The target was E2 family protein E, from Bacteria.

Target sequence: MSILERHFQDISKKHPNATLELQSGGTAVVSMPAVQLPKGWNRAEVGIKFVVPAGYPQAAPDCFWAEPALALEHGGTPQNTGQQATPGVPSEWLWFSWHPSTWKPNSDNLLTYLNVIRRRLGEAR

Starting minibinder sequence: MKKKRKLLIIVYFYLNPDDEDDYDDGRLYFDYDPDKSKLEQVKEAKRKARKLFPKGFNFIPIIVN

Computed backbone of the complex, before any changes:
Amino acid sequence: MSILERHFQDISKKHPNATLELQSGGTAVVSMPAVQLPKGWNRAEVGIKFVVPAGYPQAAPDCFWAEPALALEHGGTPQNTGQQATPGVPSEWLWFSWHPSTWKPNSDNLLTYLNVIRRRLGEAR
Amino acid sequence: MKKKRKLLIIVYFYLNPDDEDDYDDGRLYFDYDPDKSKLEQVKEAKRKARKLFPKGFNFIPIIVN
């Protein structure tokens, strides 16, 4: 069992609708179809995806994507966003440049980065 | 041109019901059509996997080449 499979097992246990999709270039895409959002966003939940780099876990996931309709409650564009094409993510999805502040390859995992995403989305800005 | 893919379901099951660390896995491959619903294909693959591993405790979906 690969390290990626083992780490994704932890995601899958908590989020049964999550999927892992292996890409031909050695990356993988984790998809979370419904992440709950606090007040201040224009919707109650959002689908997200993040890319696992080919050198994982030595290399960390360092950005994520959200469904294109995601915006602040009053229609504003969230901070740290843009457009970034990548295999396995639809081109119209909203890119978030949002990195872990630290990454320890021997202890951090996919849940670590999911928590980074959830903390970012916990603030509607 | 459509790309043929596979959906891997990794099924974990206990070898010893009194020891949570004593488990093994089975690997099942299904055809995956990227033009159809991912959610429905995963549900169906899990249903088939659960039929083959009725005592499985975790069923992990991975889309592979």

All structures described here were computed, and the binding outcomes are predictions drawn from those models, not measurements.

## Mutant 1: L8T and R27H

The starting design served as the first reference. Binder Leu8, in strand 1, had no steady target contact, while Arg27, in strand 2, formed a salt bridge with target Glu5. Replacing both was predicted to impair binding, and the mutant could not be placed reliably on the target. Histidine, shorter and mostly neutral, would probably lose the salt bridge, although the effects of the two replacements could not be separated.

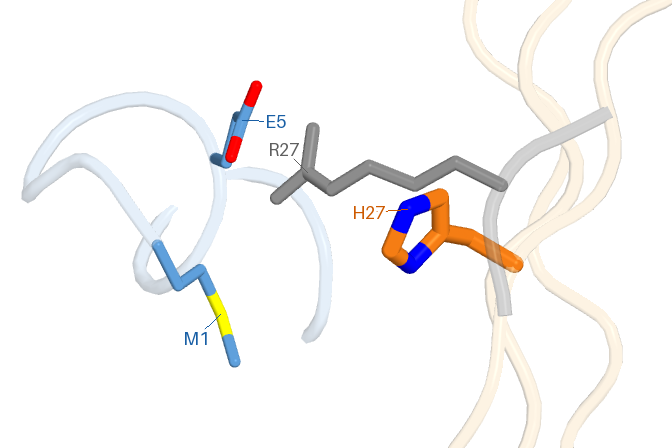
R27H overlaid on the reference pose near target Met1 and Glu5, with the old side chain gray, the new one orange and target residues blue. Only one of the repeated predictions is pictured each time, with dashes for its possible hydrogen bonds; the text goes by what most predictions agree on, which may be fewer bonds.

## Mutant 2: R5F

Binder Arg5, in strand 1, lay against target Glu21, formed a salt bridge with it and hydrogen-bonded to the backbone of target Leu22. The phenylalanine mutant scored below the reference, and its position on the target was uncertain. An aromatic ring offers neither a positive charge nor a hydrogen-bond donor, which likely explained the loss.

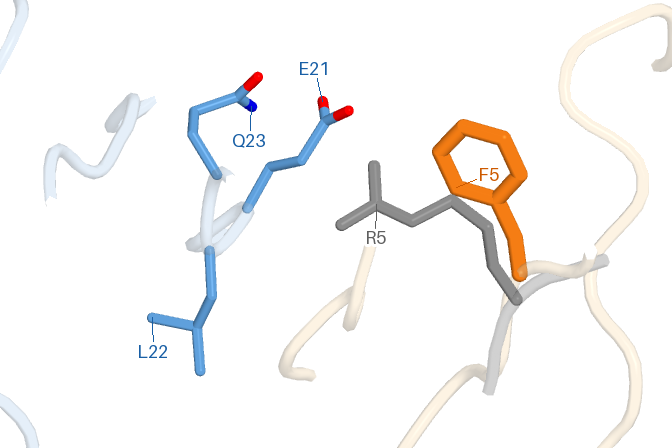
R5F with target Glu21, Leu22 and Gln23.

## Mutant 3: P61H

Binder Pro61, in strand 3, only grazed target Phe8, Ser12, Ala18, Thr19 and Leu20. With histidine there, computed binding went down and no dependable arrangement of the complex emerged. With so many target residues close by, the imidazole ring may have been too bulky.

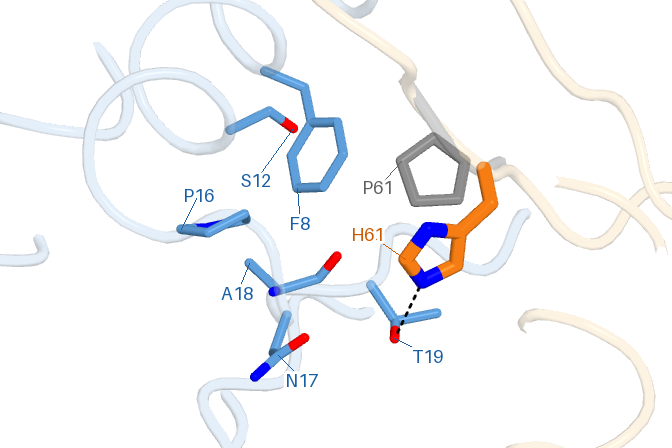
P61H with target Phe8, Ser12, Pro16, Asn17, Ala18 and Thr19.

## Mutant 4: I63M

Binder Ile63 paired strand 3 with a target strand through backbone hydrogen bonds to Leu20 and Leu22, and it rested against target Glu21. The methionine mutant was predicted to bind more weakly, and its docking was uncertain. Methionine retains the same backbone groups, so the more flexible side chain may have supported the strand pairing less well than the branched hydrocarbon of isoleucine.

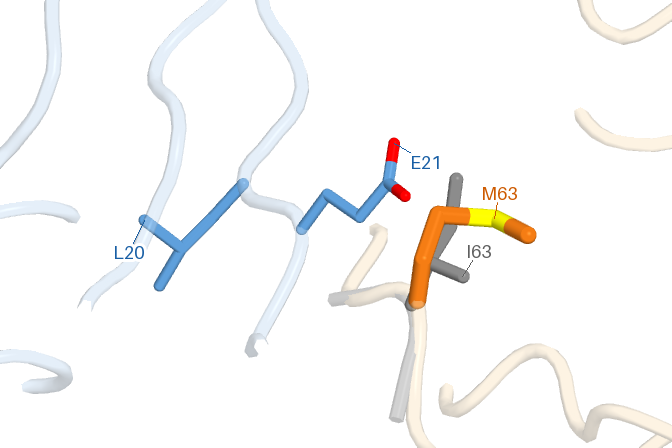
I63M with target Leu20 and Glu21.

## Mutant 5: L39Q

Binder Leu39, in the helix, made marginal contact with target Asn17. The glutamine mutant scored level with the reference and was not retained. Gln39 had no persistent target partner, suggesting that the original contact contributed little.

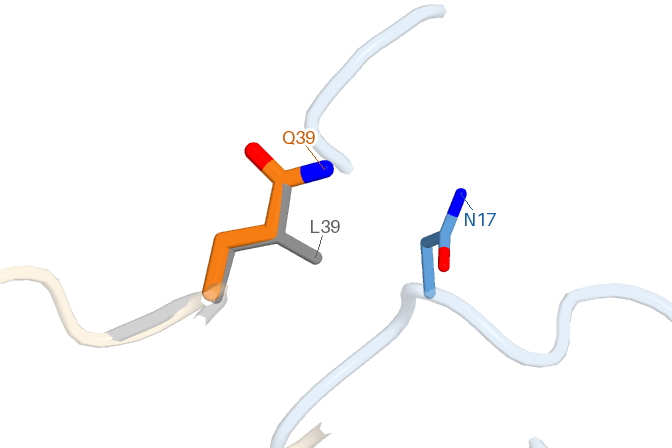
L39Q with target Asn17.

## Mutant 6: D25E and N58L

Binder Asp25, in strand 2, brushed target Met1, and Asn58, in strand 3, lay against Lys13 of the target helix. Together the replacements were predicted to improve binding, and this mutant became the reference. Glu25 still only brushed Met1, whereas Leu58 contacted both Gln9 and Lys13 of the target. Binder Ile62 also gained contact with target Glu5. Leucine plausibly covered the aliphatic parts of the Gln9 and Lys13 side chains better than asparagine did, but neither replacement was tested alone.

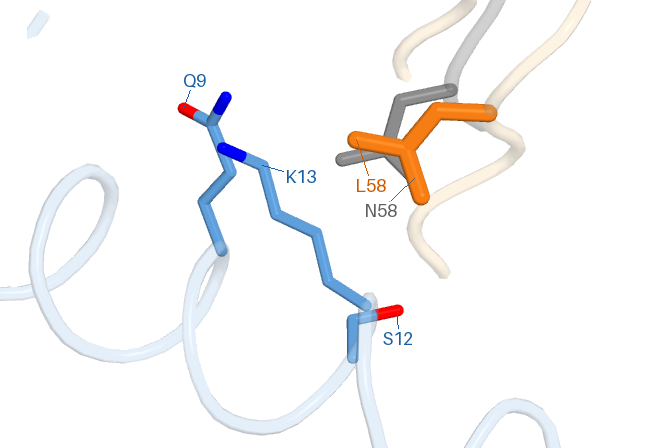
N58L with target Gln9, Ser12 and Lys13.

## Mutant 7: I60R

Binder Ile60, in strand 3, sat against Phe8, Gln9 and Ser12 of the target helix. Arginine sent computed binding sharply down, leaving no trustworthy model of the complex. A long, charged side chain was probably a poor match for the partly enclosed surface beside the Phe8 ring.

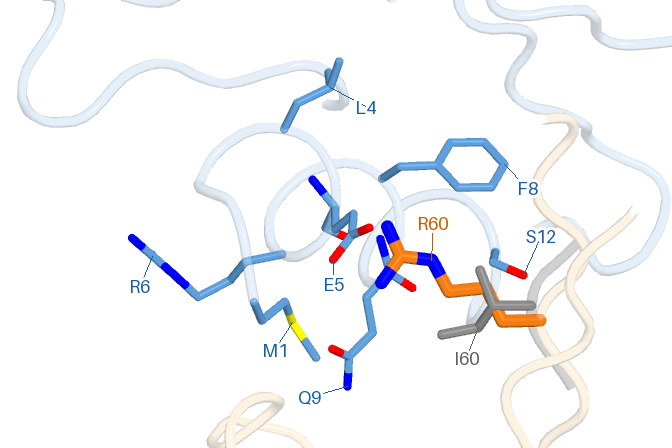
I60R overlaid on the reference pose near target Met1, Leu4, Glu5, Arg6, Phe8, Gln9 and Ser12.

## Mutant 8: K38Y

Binder Lys38, in the helix, hydrogen-bonded to target Thr19 and Ser31 and lay against Thr19, while also sitting near the like charge of target Lys49. The tyrosine mutant scored far below the reference and could not be docked with confidence. Any relief of charge repulsion was apparently outweighed, perhaps because a rigid ring could not reach both hydroxyl groups as the flexible lysine did.

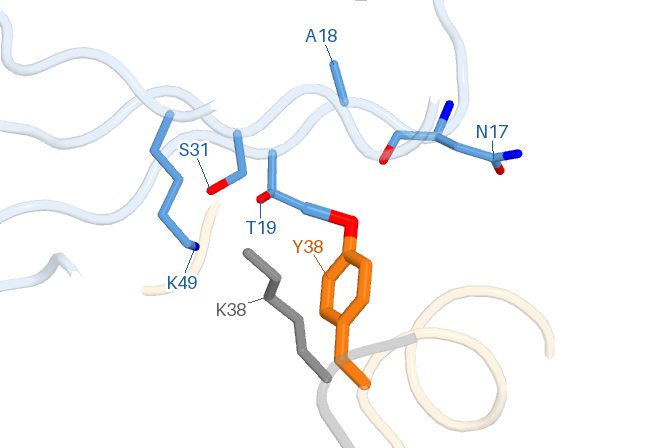
K38Y with target Asn17, Ala18, Thr19, Ser31 and Lys49.

## Mutant 9: E25K

Binder Glu25 made only glancing contact with target Met1. Lysine was predicted to impair binding severely, and the placement of the binder became uncertain. So slight a contact did not explain the result. Repulsion from the target's amino terminus or from binder Arg27 was a possibility, consistent with aspartate and glutamate both having been accommodated here.

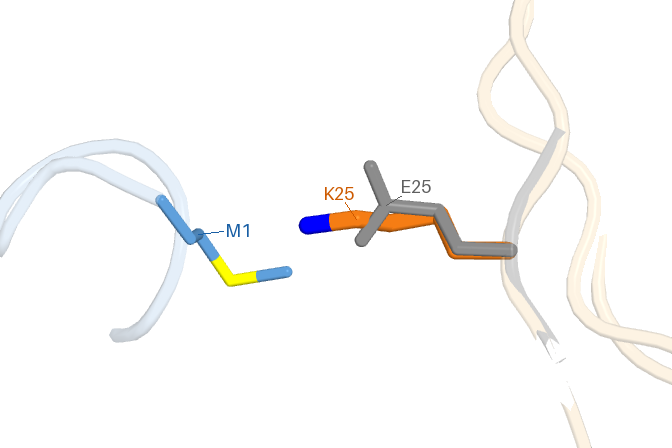
E25K overlaid on the reference pose near target Met1.

## Mutant 10: V64S

Binder Val64, in strand 3, rested on target Leu22. The serine mutant was predicted to bind more weakly than the reference. Ser64 kept the contact, but its small, polar side chain presumably covered the leucine less effectively than valine had.

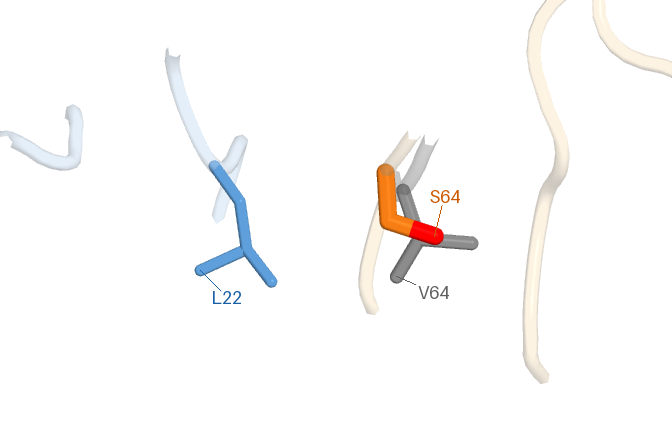
V64S with target Leu22.

## Mutant 11: I60L

Binder Ile60, which contacted target Phe8, Gln9 and Ser12, was replaced by its isomer leucine. Computed binding went up, and the mutant was adopted as the reference. Leu60 touched the same residues. Elsewhere, binder Ile10 took over from Ile62 in contacting target Glu5, and binder Leu58 reached target Ser12. Taken with the arginine result, this suggested a nonpolar site where leucine's branching allowed a better fit against the helix.

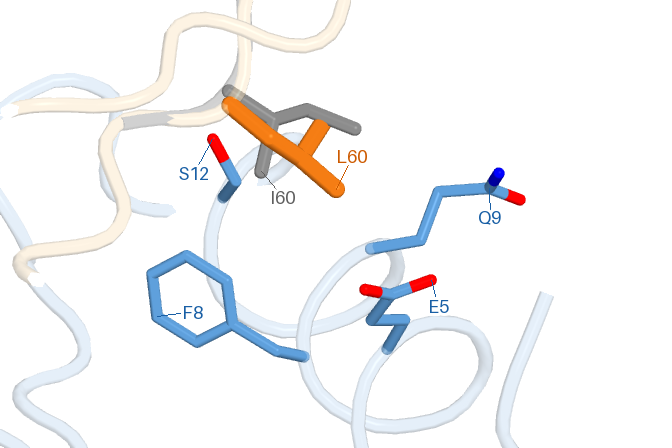
I60L with target Glu5, Phe8, Gln9 and Ser12.

## Mutant 12: V42A

Binder Val42, in the helix, lightly touched target Thr19. The alanine mutant scored far below the reference, with no well-defined position on the target. The contact alone did not account for this. Valine may have helped to seat the binder's helix against its own strands, or to fill space at the edge of the interface.

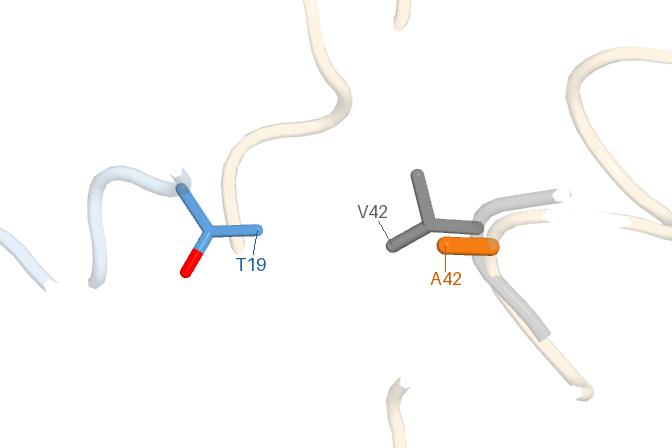
V42A overlaid on the reference pose near target Thr19.

## Mutant 13: P61A

In the current reference, binder Pro61 lay against target Thr19 and made a backbone hydrogen bond with target Leu20. The alanine mutant was predicted to bind more tightly and became the new reference. Ala61 kept the hydrogen bond but gave up the Thr19 contact, and binder Leu60 lost its contact with target Ser12. Removing proline's ring may have allowed more regular strand pairing. Histidine had also removed that ring, in an earlier background, so small size probably mattered as well.

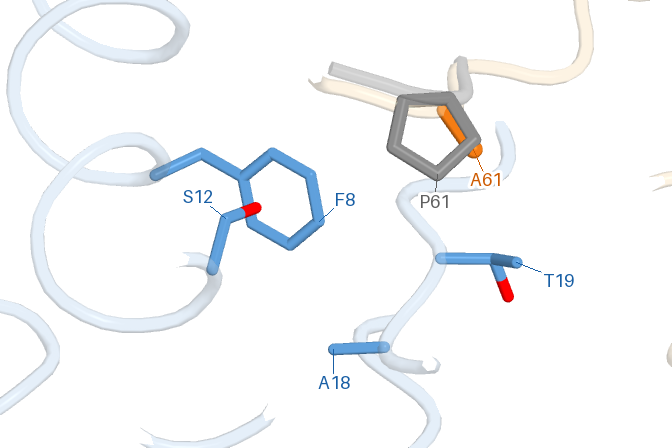
P61A with target Phe8, Ser12, Ala18 and Thr19.

## Mutant 14: L39Q

Binder Leu39 now made fuller contact with target Asn17, and glutamine was tested in this background. Computed binding was essentially unchanged, so leucine was kept. Gln39 only skimmed target Pro33, while binder Ile62 gained contact with target Phe8. As before, the position appeared to tolerate either a polar or a nonpolar side chain.

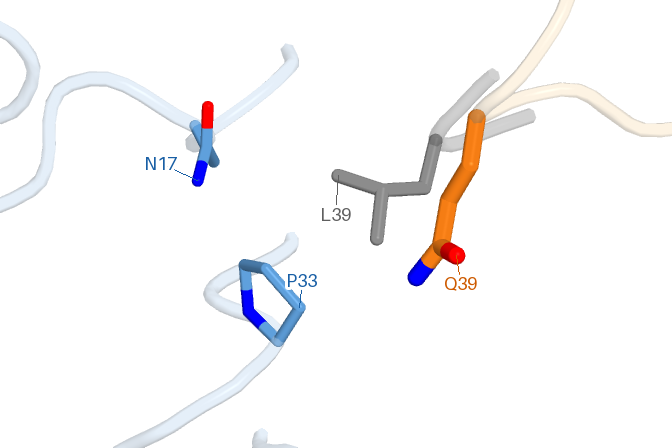
L39Q with target Asn17 and Pro33.

## Mutant 15: I10R and F57N

Binder Ile10, in strand 1, lay against target Glu5, whereas Phe57, in strand 3, had no steady target contact. The double mutant was predicted to bind much more weakly. Arg10 retained the contact and formed a salt bridge with Glu5, but binder Arg27 lost its own. Asn57 likewise had no target partner. Binder Tyr12 and Tyr14 gained hydrogen bonds to target Glu5 and Gln9, respectively, and binder Glu20 gained a salt bridge with target Lys13.

These added polar contacts did not explain the decline. Removing two hydrophobic side chains may have weakened the binder's fold, although neither replacement could be singled out.

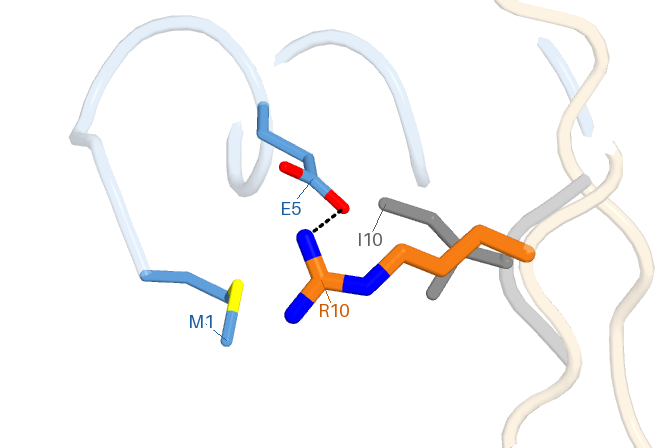
I10R with target Met1 and Glu5.

## Mutant 16: I63T

Binder Ile63 still contacted target Glu21 and paired through its backbone with target Leu20 and Leu22. With threonine, computed binding dropped steeply and the complex could not be modelled reliably. Threonine retains beta-branching but is smaller and polar, whereas methionine had been nonpolar but unbranched. The two results suggested that the site needed both the shape and the hydrophobic bulk of isoleucine.

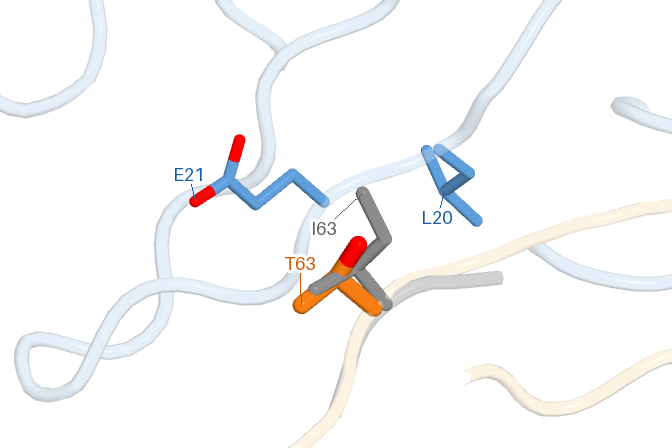
I63T overlaid on the reference pose near target Leu20 and Glu21.

## Mutant 17: E40D

Binder Glu40, in the helix, had no lasting contact with the target. The aspartate mutant scored about the same as the reference and was not carried forward. Asp40 also stayed clear of the target, so a shorter side chain of the same charge presumably made little difference.

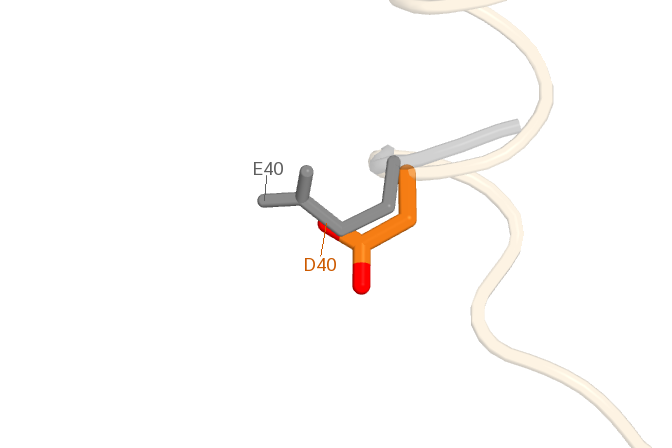
E40D, with no target residue close enough to be drawn.

## Best design and target preferences

The best design was mutant 13, which carried D25E, N58L, I60L and P61A. It scored far above the starting design, and its interface was predicted with confidence.

Final sequence: MKKKRKLLIIVYFYLNPDDEDDYDEGRLYFDYDPDKSKLEQVKEAKRKARKLFPKGFLFLAIIVN

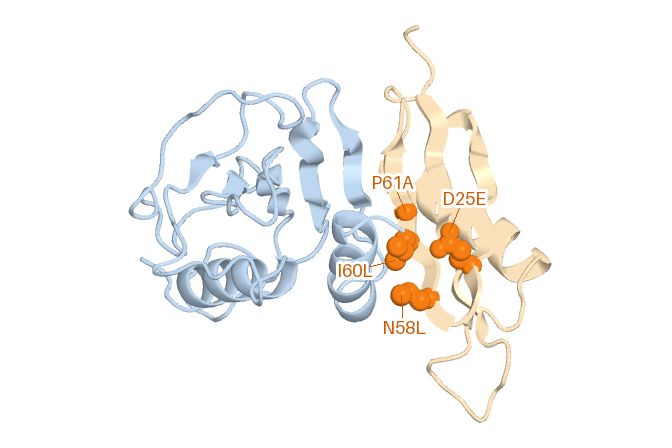
The final complex, with the target pale blue, the binder pale orange and side chains that differ from the start shown as orange spheres.

The predictions favored a binder whose strand 3 paired with the target backbone at Leu20 and Leu22 while presenting nonpolar side chains to the target helix. On the binder, this meant leucine at position 60 against target Phe8 and Gln9, a small alanine at 61, isoleucine at 63 beside target Glu21, and valine at 64 on target Leu22. Binder Ile62 covered target Leu20 and Leu22 but was never varied. Leucine at 58, against target Gln9, Ser12 and Lys13, was favored in combination with Glu25.

Around this strand, the models favored keeping binder Arg5 for target Glu21, Lys38 for target Thr19 and Ser31, and probably Arg27 for target Glu5. They also favored Val42 and an acidic residue at 25, despite the slight contacts made there. Binder positions 39 and 40 tolerated the replacements tested.

The predictions disfavored arginine at binder position 60, a bulky residue at 61, methionine or threonine at 63, serine at 64, lysine at 25, and aromatic rings in place of Arg5 or Lys38. They also argued against exchanging Ile10 and Phe57 together for polar residues, even though that exchange added hydrogen bonds across the interface.